User: The target is a calcineurin-like phosphoesterase domain-containing protein from Alphaproteobacteria, possibly just one domain of it. The site spans strands, loops and parts of helices, and the binder is a nanobody.

Target sequence: MPYHSEVALGAAVEHMKSIGITALVLNGDIADFYAISRWEKAPGKRNFRRELDAVRGLLAWLRQEFPAIPIVFKSGNHEERWKHWLWQHAPEISDEPIMGLDNWLHMPQHGIALVEDQRPIMLGKLPVLHGHEKGKGISSPVNQARGAFMRLHHTVLEGHGHRTSGHCEPDMWGSEVFCWSTGCLCDLRPEFARLNKWNWGFATVTVEPDSQFNVENFRITAEGKVRTS

Starting nanobody: QVQLQESGGGLVQAGGSLRLSCAASGTIGKILNEGWYRQAPGKERELVAGIIFGVGPNYADSVKGRFTISRDNAKNTVYLQMNSLKPEDTAVYYCAVFLMPDSEFIELPAYWGQGTQVTVSS

How should I read the results?

Advisor: Every structure and binding effect here is computed, not measured. Residues are numbered sequentially along each chain, without an antibody numbering scheme, and all mutations are in the nanobody.

User: In CDR3, Leu108 forms a backbone hydrogen bond with target Met122 and rests against target Leu123. What does Leu108→Asn do?

Advisor: The design is less likely to bind, by the model, and has no reliable placement on the target. A polar amide probably suits this hydrophobic spot poorly. The starting nanobody remains the best design so far.

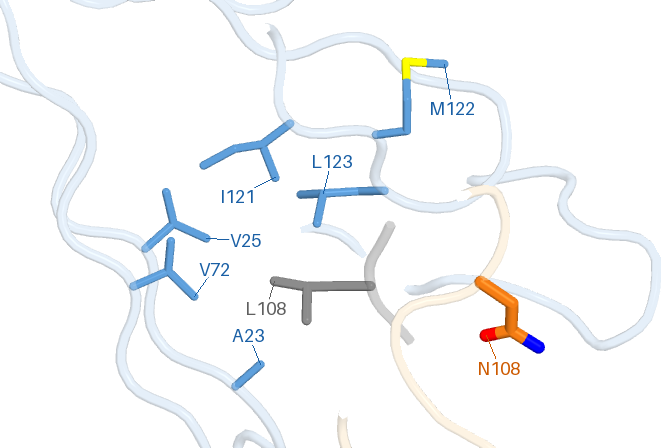
Leu108→Asn laid onto the earlier pose, with the old side chain gray, the new one orange, and target residues including Val72, Met122 and Leu123 blue. Each close-up shows one of several predicted models, with close polar atoms joined by dashes; the text follows the consensus of the predictions, so the two can differ.

User: Gly54 in CDR2 only grazes target Pro108. What about Gly54→Ser?

Advisor: By the model, this design is more likely to bind, so Ser54 is carried forward. Serine lies against target Pro108 and hydrogen-bonds to its backbone, which plausibly anchors CDR2. Elsewhere, binder Leu32, Tyr37 and Pro101 gain contacts with target Ala113, Thr22 and Val115 respectively, while binder Pro109 leaves target Val207.

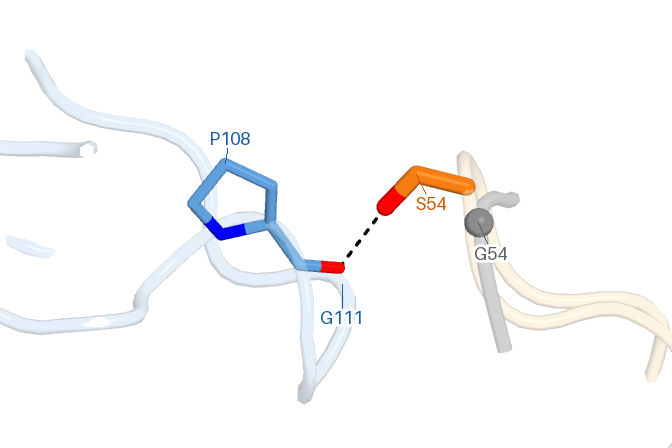
Gly54→Ser with target Pro108 and Gly111.

User: Nearby, Phe53 brushes target Pro108 and Gly111, and Val55 leans on target His110. How do Phe53→Ile and Val55→Gln fare?

Advisor: The pair makes binding far less likely in the model, and neither is kept. No trustworthy complex emerges. Losing valine's compact nonpolar contact may matter, but the two effects cannot be separated.

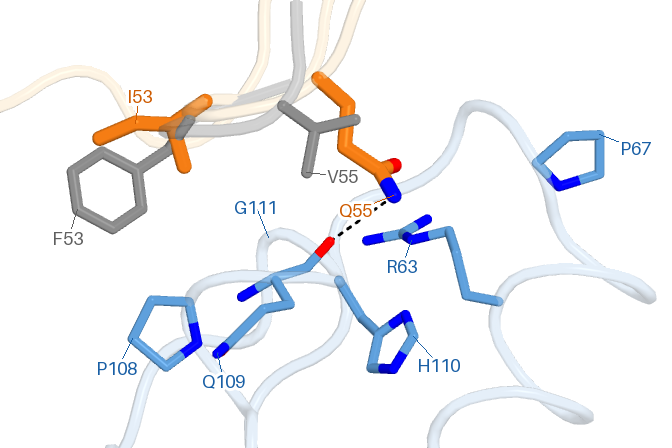
Phe53→Ile and Val55→Gln with target Pro108, His110 and Gly111.

User: Asn33 in CDR1 hydrogen-bonds to the backbone of target Ala68 and touches target Pro70. Glu107 in CDR3 lies against target Met122. What follows from Asn33→Phe and Glu107→Tyr?

Advisor: The model finds this design about as likely to bind, and the best design so far is unchanged. Phe33 touches target Ala68 without the hydrogen bond, and Tyr107 still meets target Met122. Binder Met100 gains contact with target Ala113 and Val115, and binder Asp102 forms a salt bridge with target Arg119, but the contacts recently gained by Leu32, Tyr37 and Pro101 disappear. Gains and losses may cancel.

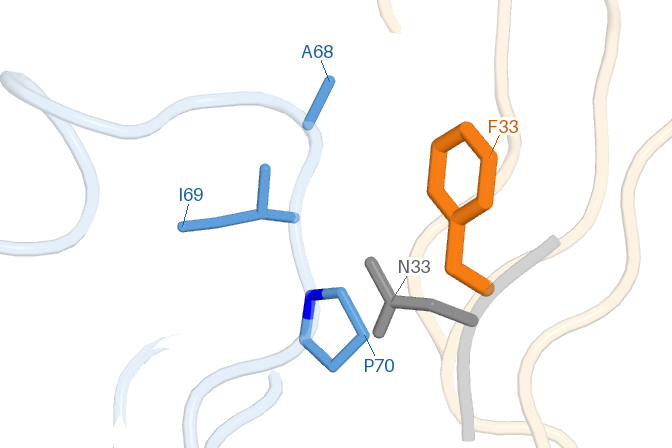
Asn33→Phe with target Ala68, Ile69 and Pro70.

User: In CDR3, Ile106 contacts target Val115 and Arg119 and pairs its backbone with target Pro120 and Met122. Leu108 also bonds to Met122 and sits against target Val72 and Leu123. What about Ile106→Val with Leu108→Lys?

Advisor: This design is far less likely to bind, by the model, and is dropped. It has no dependable pose. Both designs that put a polar or charged residue at 108 lose ground, suggesting a need for a hydrophobic side chain, although lysine's effect is not isolated here.

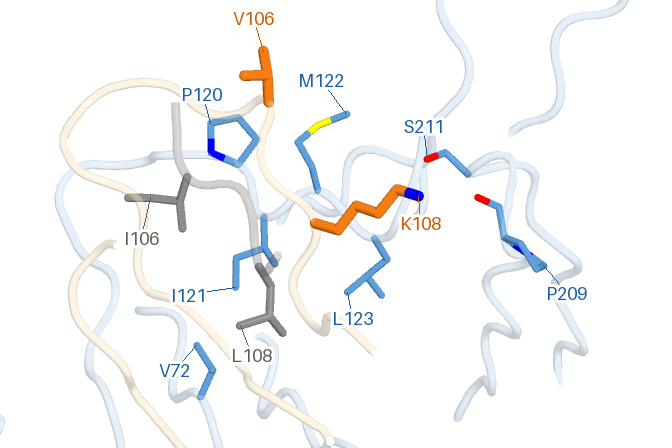
Ile106→Val and Leu108→Lys laid onto the earlier pose, with target Val72, Pro120, Met122 and Leu123.

User: Met100 in CDR3 makes only glancing contact with target Ala113. What happens with Met100→Asn?

Advisor: Predicted binding becomes far less likely, so methionine stays. The model cannot settle on a complex, and the faint original contact does not explain so large a loss. Methionine may help shape the loop or cover nonpolar surface.

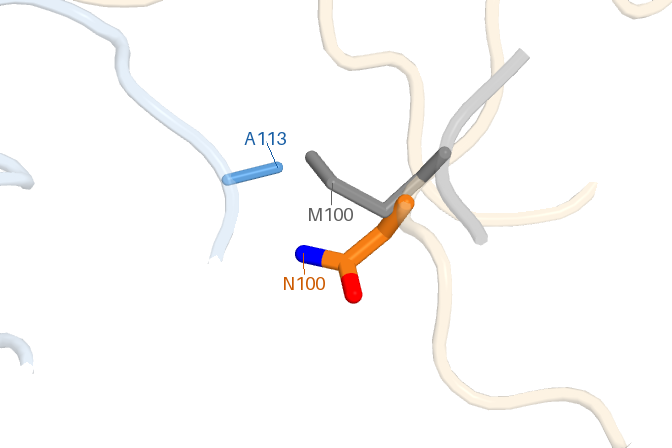
Met100→Asn with target Ala113.

User: Val55 touches target His110, Phe98 in CDR3 rests on target Pro70, and Met100 skims target Ala113. What of Val55→Asn, Phe98→Gln and Met100→Phe together?

Advisor: The model rates the design far less likely to bind, and all three are discarded. No convincing pose remains. Two nonpolar contact residues become amides, a plausible cost, though the rigid ring at 100 could also contribute.

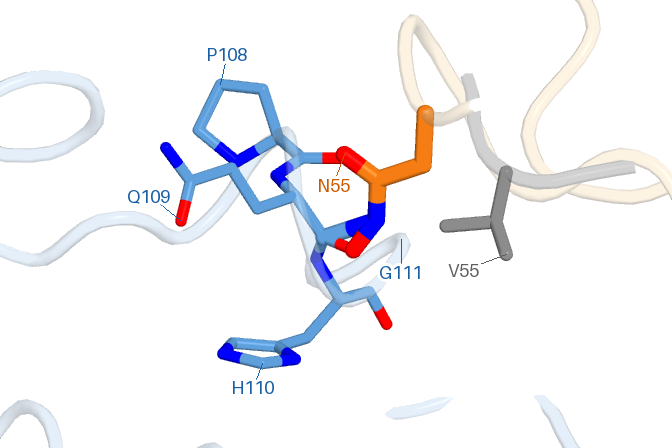
Val55→Asn with target Pro108, Gln109, His110 and Gly111.

User: Leu32 in CDR1 contacts target Pro70 and Ala113, Ser54 bonds to target Pro108, and Pro101 in CDR3 contacts target Ala113 and Val115. How about Leu32→Val, Ser54→Thr and Pro101→Gly?

Advisor: Together they leave the nanobody far less likely to bind, by the model, and none is retained. Its placement is uncertain. Valine's shorter reach, threonine's extra methyl group or glycine's flexibility could each disturb the fit.

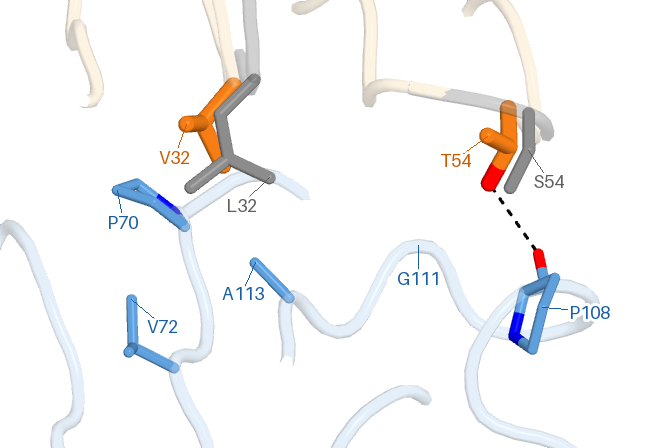
Leu32→Val and Ser54→Thr with target Pro70, Pro108 and Ala113.

User: In CDR2, Gly50 scarcely reaches target Ala68, and Phe53 lightly touches target Pro108 and Gly111. What do Gly50→Lys and Phe53→Trp do?

Advisor: Binding is far less likely according to the model, so the best design so far still carries only Gly54→Ser. There is no reliable complex to inspect. Both mutations add bulk, and lysine adds charge, perhaps where there is little room.

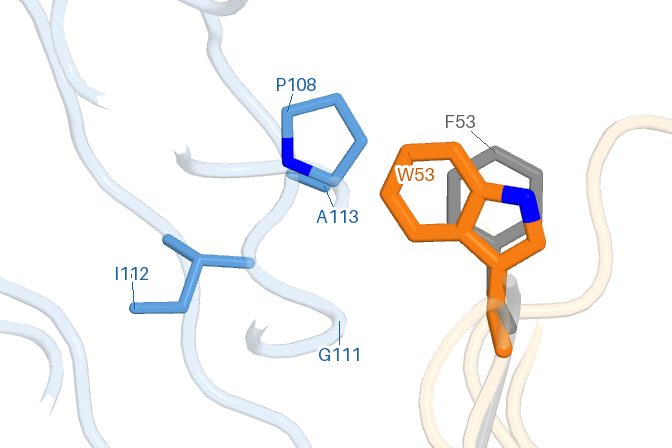
Phe53→Trp with target Pro108, Gly111, Ile112 and Ala113.

User: Lys30 in CDR1 has no lasting target contact, while Ser103 in CDR3 hydrogen-bonds through its backbone to target Arg119. What about Lys30→Arg and Ser103→Gly?

Advisor: This design is more likely to bind, by the model, and becomes the best design so far. Arg30 still has no regular partner on the target, and Gly103 keeps the same backbone bond, so the contacts do not explain the gain. Glycine might ease a turn in the loop, but neither mutation can be credited alone.

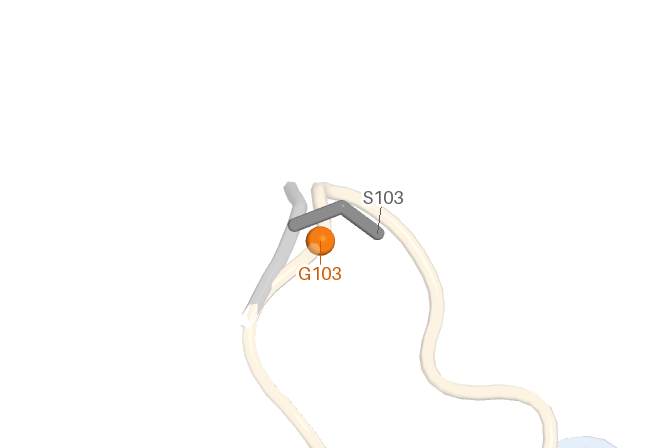
Ser103→Gly, with no target residue close enough to be drawn.

User: Ala110 in CDR3 also lacks a consistent target contact. How does Ala110→Arg turn out?

Advisor: It makes the nanobody far less likely to bind in the model, so alanine stays. No clear pose is found, and no lost alanine contact accounts for that. A long, charged side chain may crowd the interface or alter the shape of CDR3.

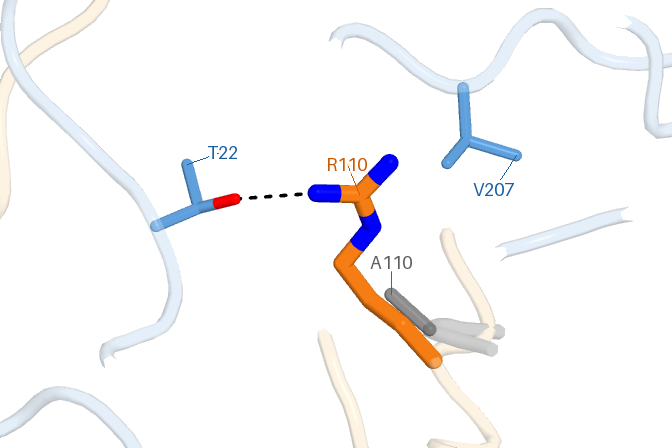
Ala110→Arg with target Thr22 and Val207.

User: In CDR3, Asp102 grazes target Arg119, Gly103 bonds to it, and Glu104 brushes it and target Pro120. What comes of Asp102→Asn, Gly103→Leu and Glu104→Ile?

Advisor: The result is far less likely to bind, by the model, and is set aside. It lacks a credible placement. Removing two negative charges beside the target's arginine may be costly, as may adding bulk to the loop.

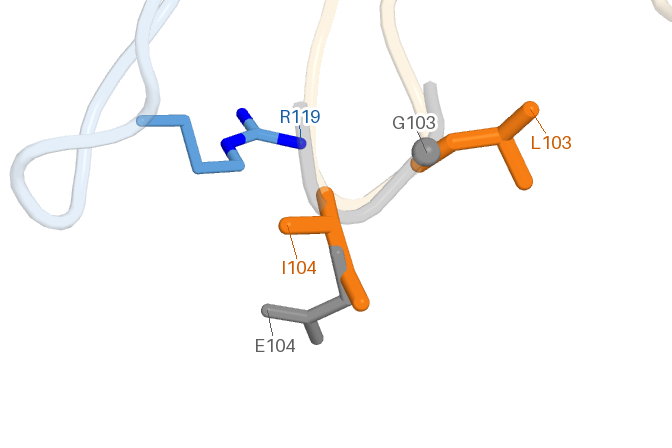
Gly103→Leu and Glu104→Ile with target Arg119.

User: Pro101 lies against target Ala113 and Val115. Ile106 contacts target Val115, Arg119 and Ile121, alongside its backbone pairing. What about Pro101→Tyr and Ile106→Val?

Advisor: The model judges this design more likely to bind, and both mutations are carried forward. Tyr101 makes no stable target contact. Val106 still touches target Val115 and Ile121 and pairs with target Pro120 and Met122. Binder Asp102 gains a salt bridge with target Arg119, and binder Asn33 meets target Ile69. Binder Leu32 loses target Ala113, and binder Tyr37 loses target Thr22 and Ile69.

Replacing proline may free the loop to form the salt bridge, though that is not isolated. Valine's acceptance here also points toward Leu108→Lys as the problem in the earlier pair.

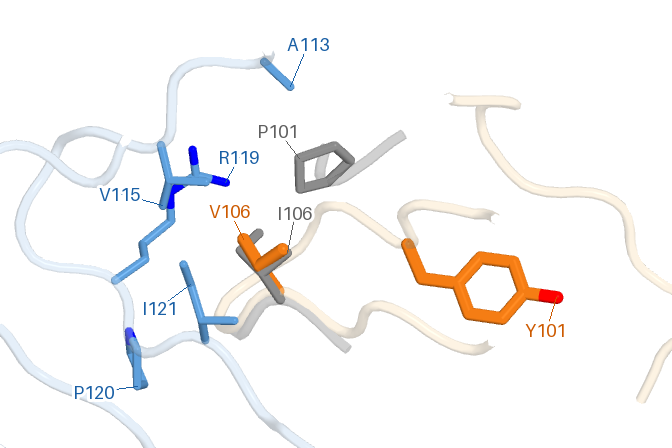
Pro101→Tyr and Ile106→Val with target Ala113, Val115, Arg119 and Ile121.

User: Asn33 now bonds to the backbones of target Ala68 and Ile69 and touches Ile69 and Pro70. Ile52 in CDR2 rests on target Arg63, and Glu107 on target Met122. What do Asn33→Ser, Ile52→Val and Glu107→Pro do?

Advisor: Binding is more likely, by the model, and all three are kept. Ser33 retains the bond to target Ala68, Val52 contacts target Arg63, Ala68 and Gly111, and Pro107 only skims target Met122. Binder Val106 gains contact with target Arg119, and binder Leu108 regains its backbone bond with target Met122. Binder Asn58 trades its hydrogen bond to target Pro67 for simple contact.

Smaller side chains may let CDR1 and CDR2 settle closer, and proline may stiffen CDR3 in its pairing shape, but their shares are unknown.

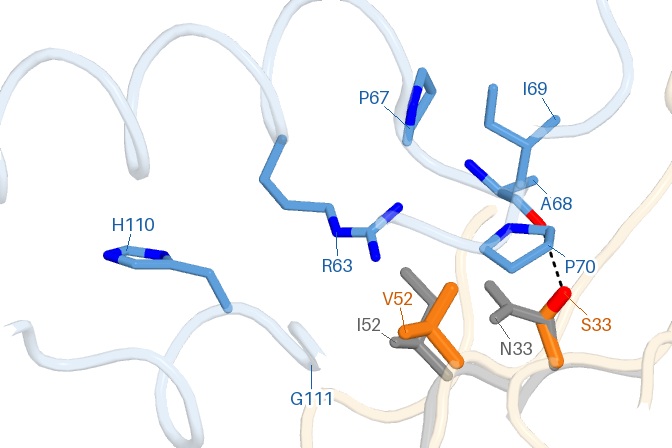
Asn33→Ser and Ile52→Val with target Arg63, Ala68, Ile69 and Gly111.

User: Which design is best overall, and what does this target want from a binder?

Advisor: The best combines Lys30→Arg, Asn33→Ser, Ile52→Val, Gly54→Ser, Pro101→Tyr, Ser103→Gly, Ile106→Val and Glu107→Pro. By the model, it is far more likely to bind than the starting nanobody, and its interface is predicted with confidence.

Final nanobody: QVQLQESGGGLVQAGGSLRLSCAASGTIGRILSEGWYRQAPGKERELVAGIVFSVGPNYADSVKGRFTISRDNAKNTVYLQMNSLKPEDTAVYYCAVFLMYDGEFVPLPAYWGQGTQVTVSS

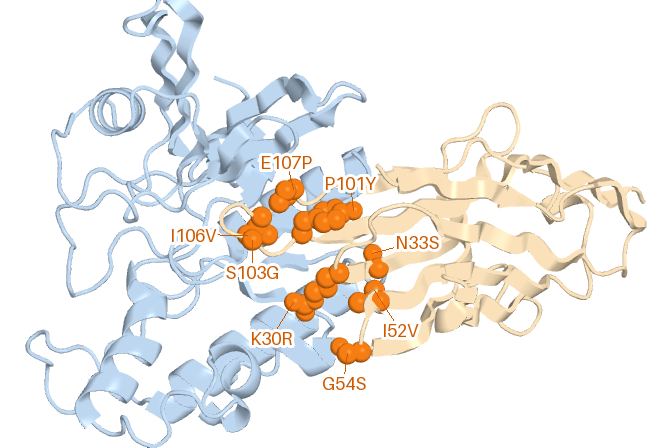
The whole final complex, with the target pale blue, the binder pale orange, and side chains that differ from the start as orange spheres.

The predictions favor a CDR3 that pairs its backbone with target Pro120 and Met122 through binder positions 106 and 108. Hydrophobic side chains surround that pairing: Val106 on target Val115, Phe105 on target Pro120 and Met122, and Leu108 on target Val72, Ile121 and Leu123. Binder Asp102 and the backbone of Gly103 engage target Arg119. Binder Leu32 and Phe98 cover target Pro70, while Met100 covers target Ala113 and Val115.

In CDR1 and CDR2, the favored design uses serines at 33 and 54 to bond to the backbone of target Ala68 and Pro108, and compact valines at 52 and 55 against target Arg63 and His110.

The predictions argue against polar replacements for binder Leu108 or Met100, and against arginine at binder position 110. With less certainty, because those mutations come in groups, they also disfavor amides at 55 and 98, added bulk at 50 and 53, and replacing the acidic, flexible stretch from 102 to 104 with neutral, bulkier residues.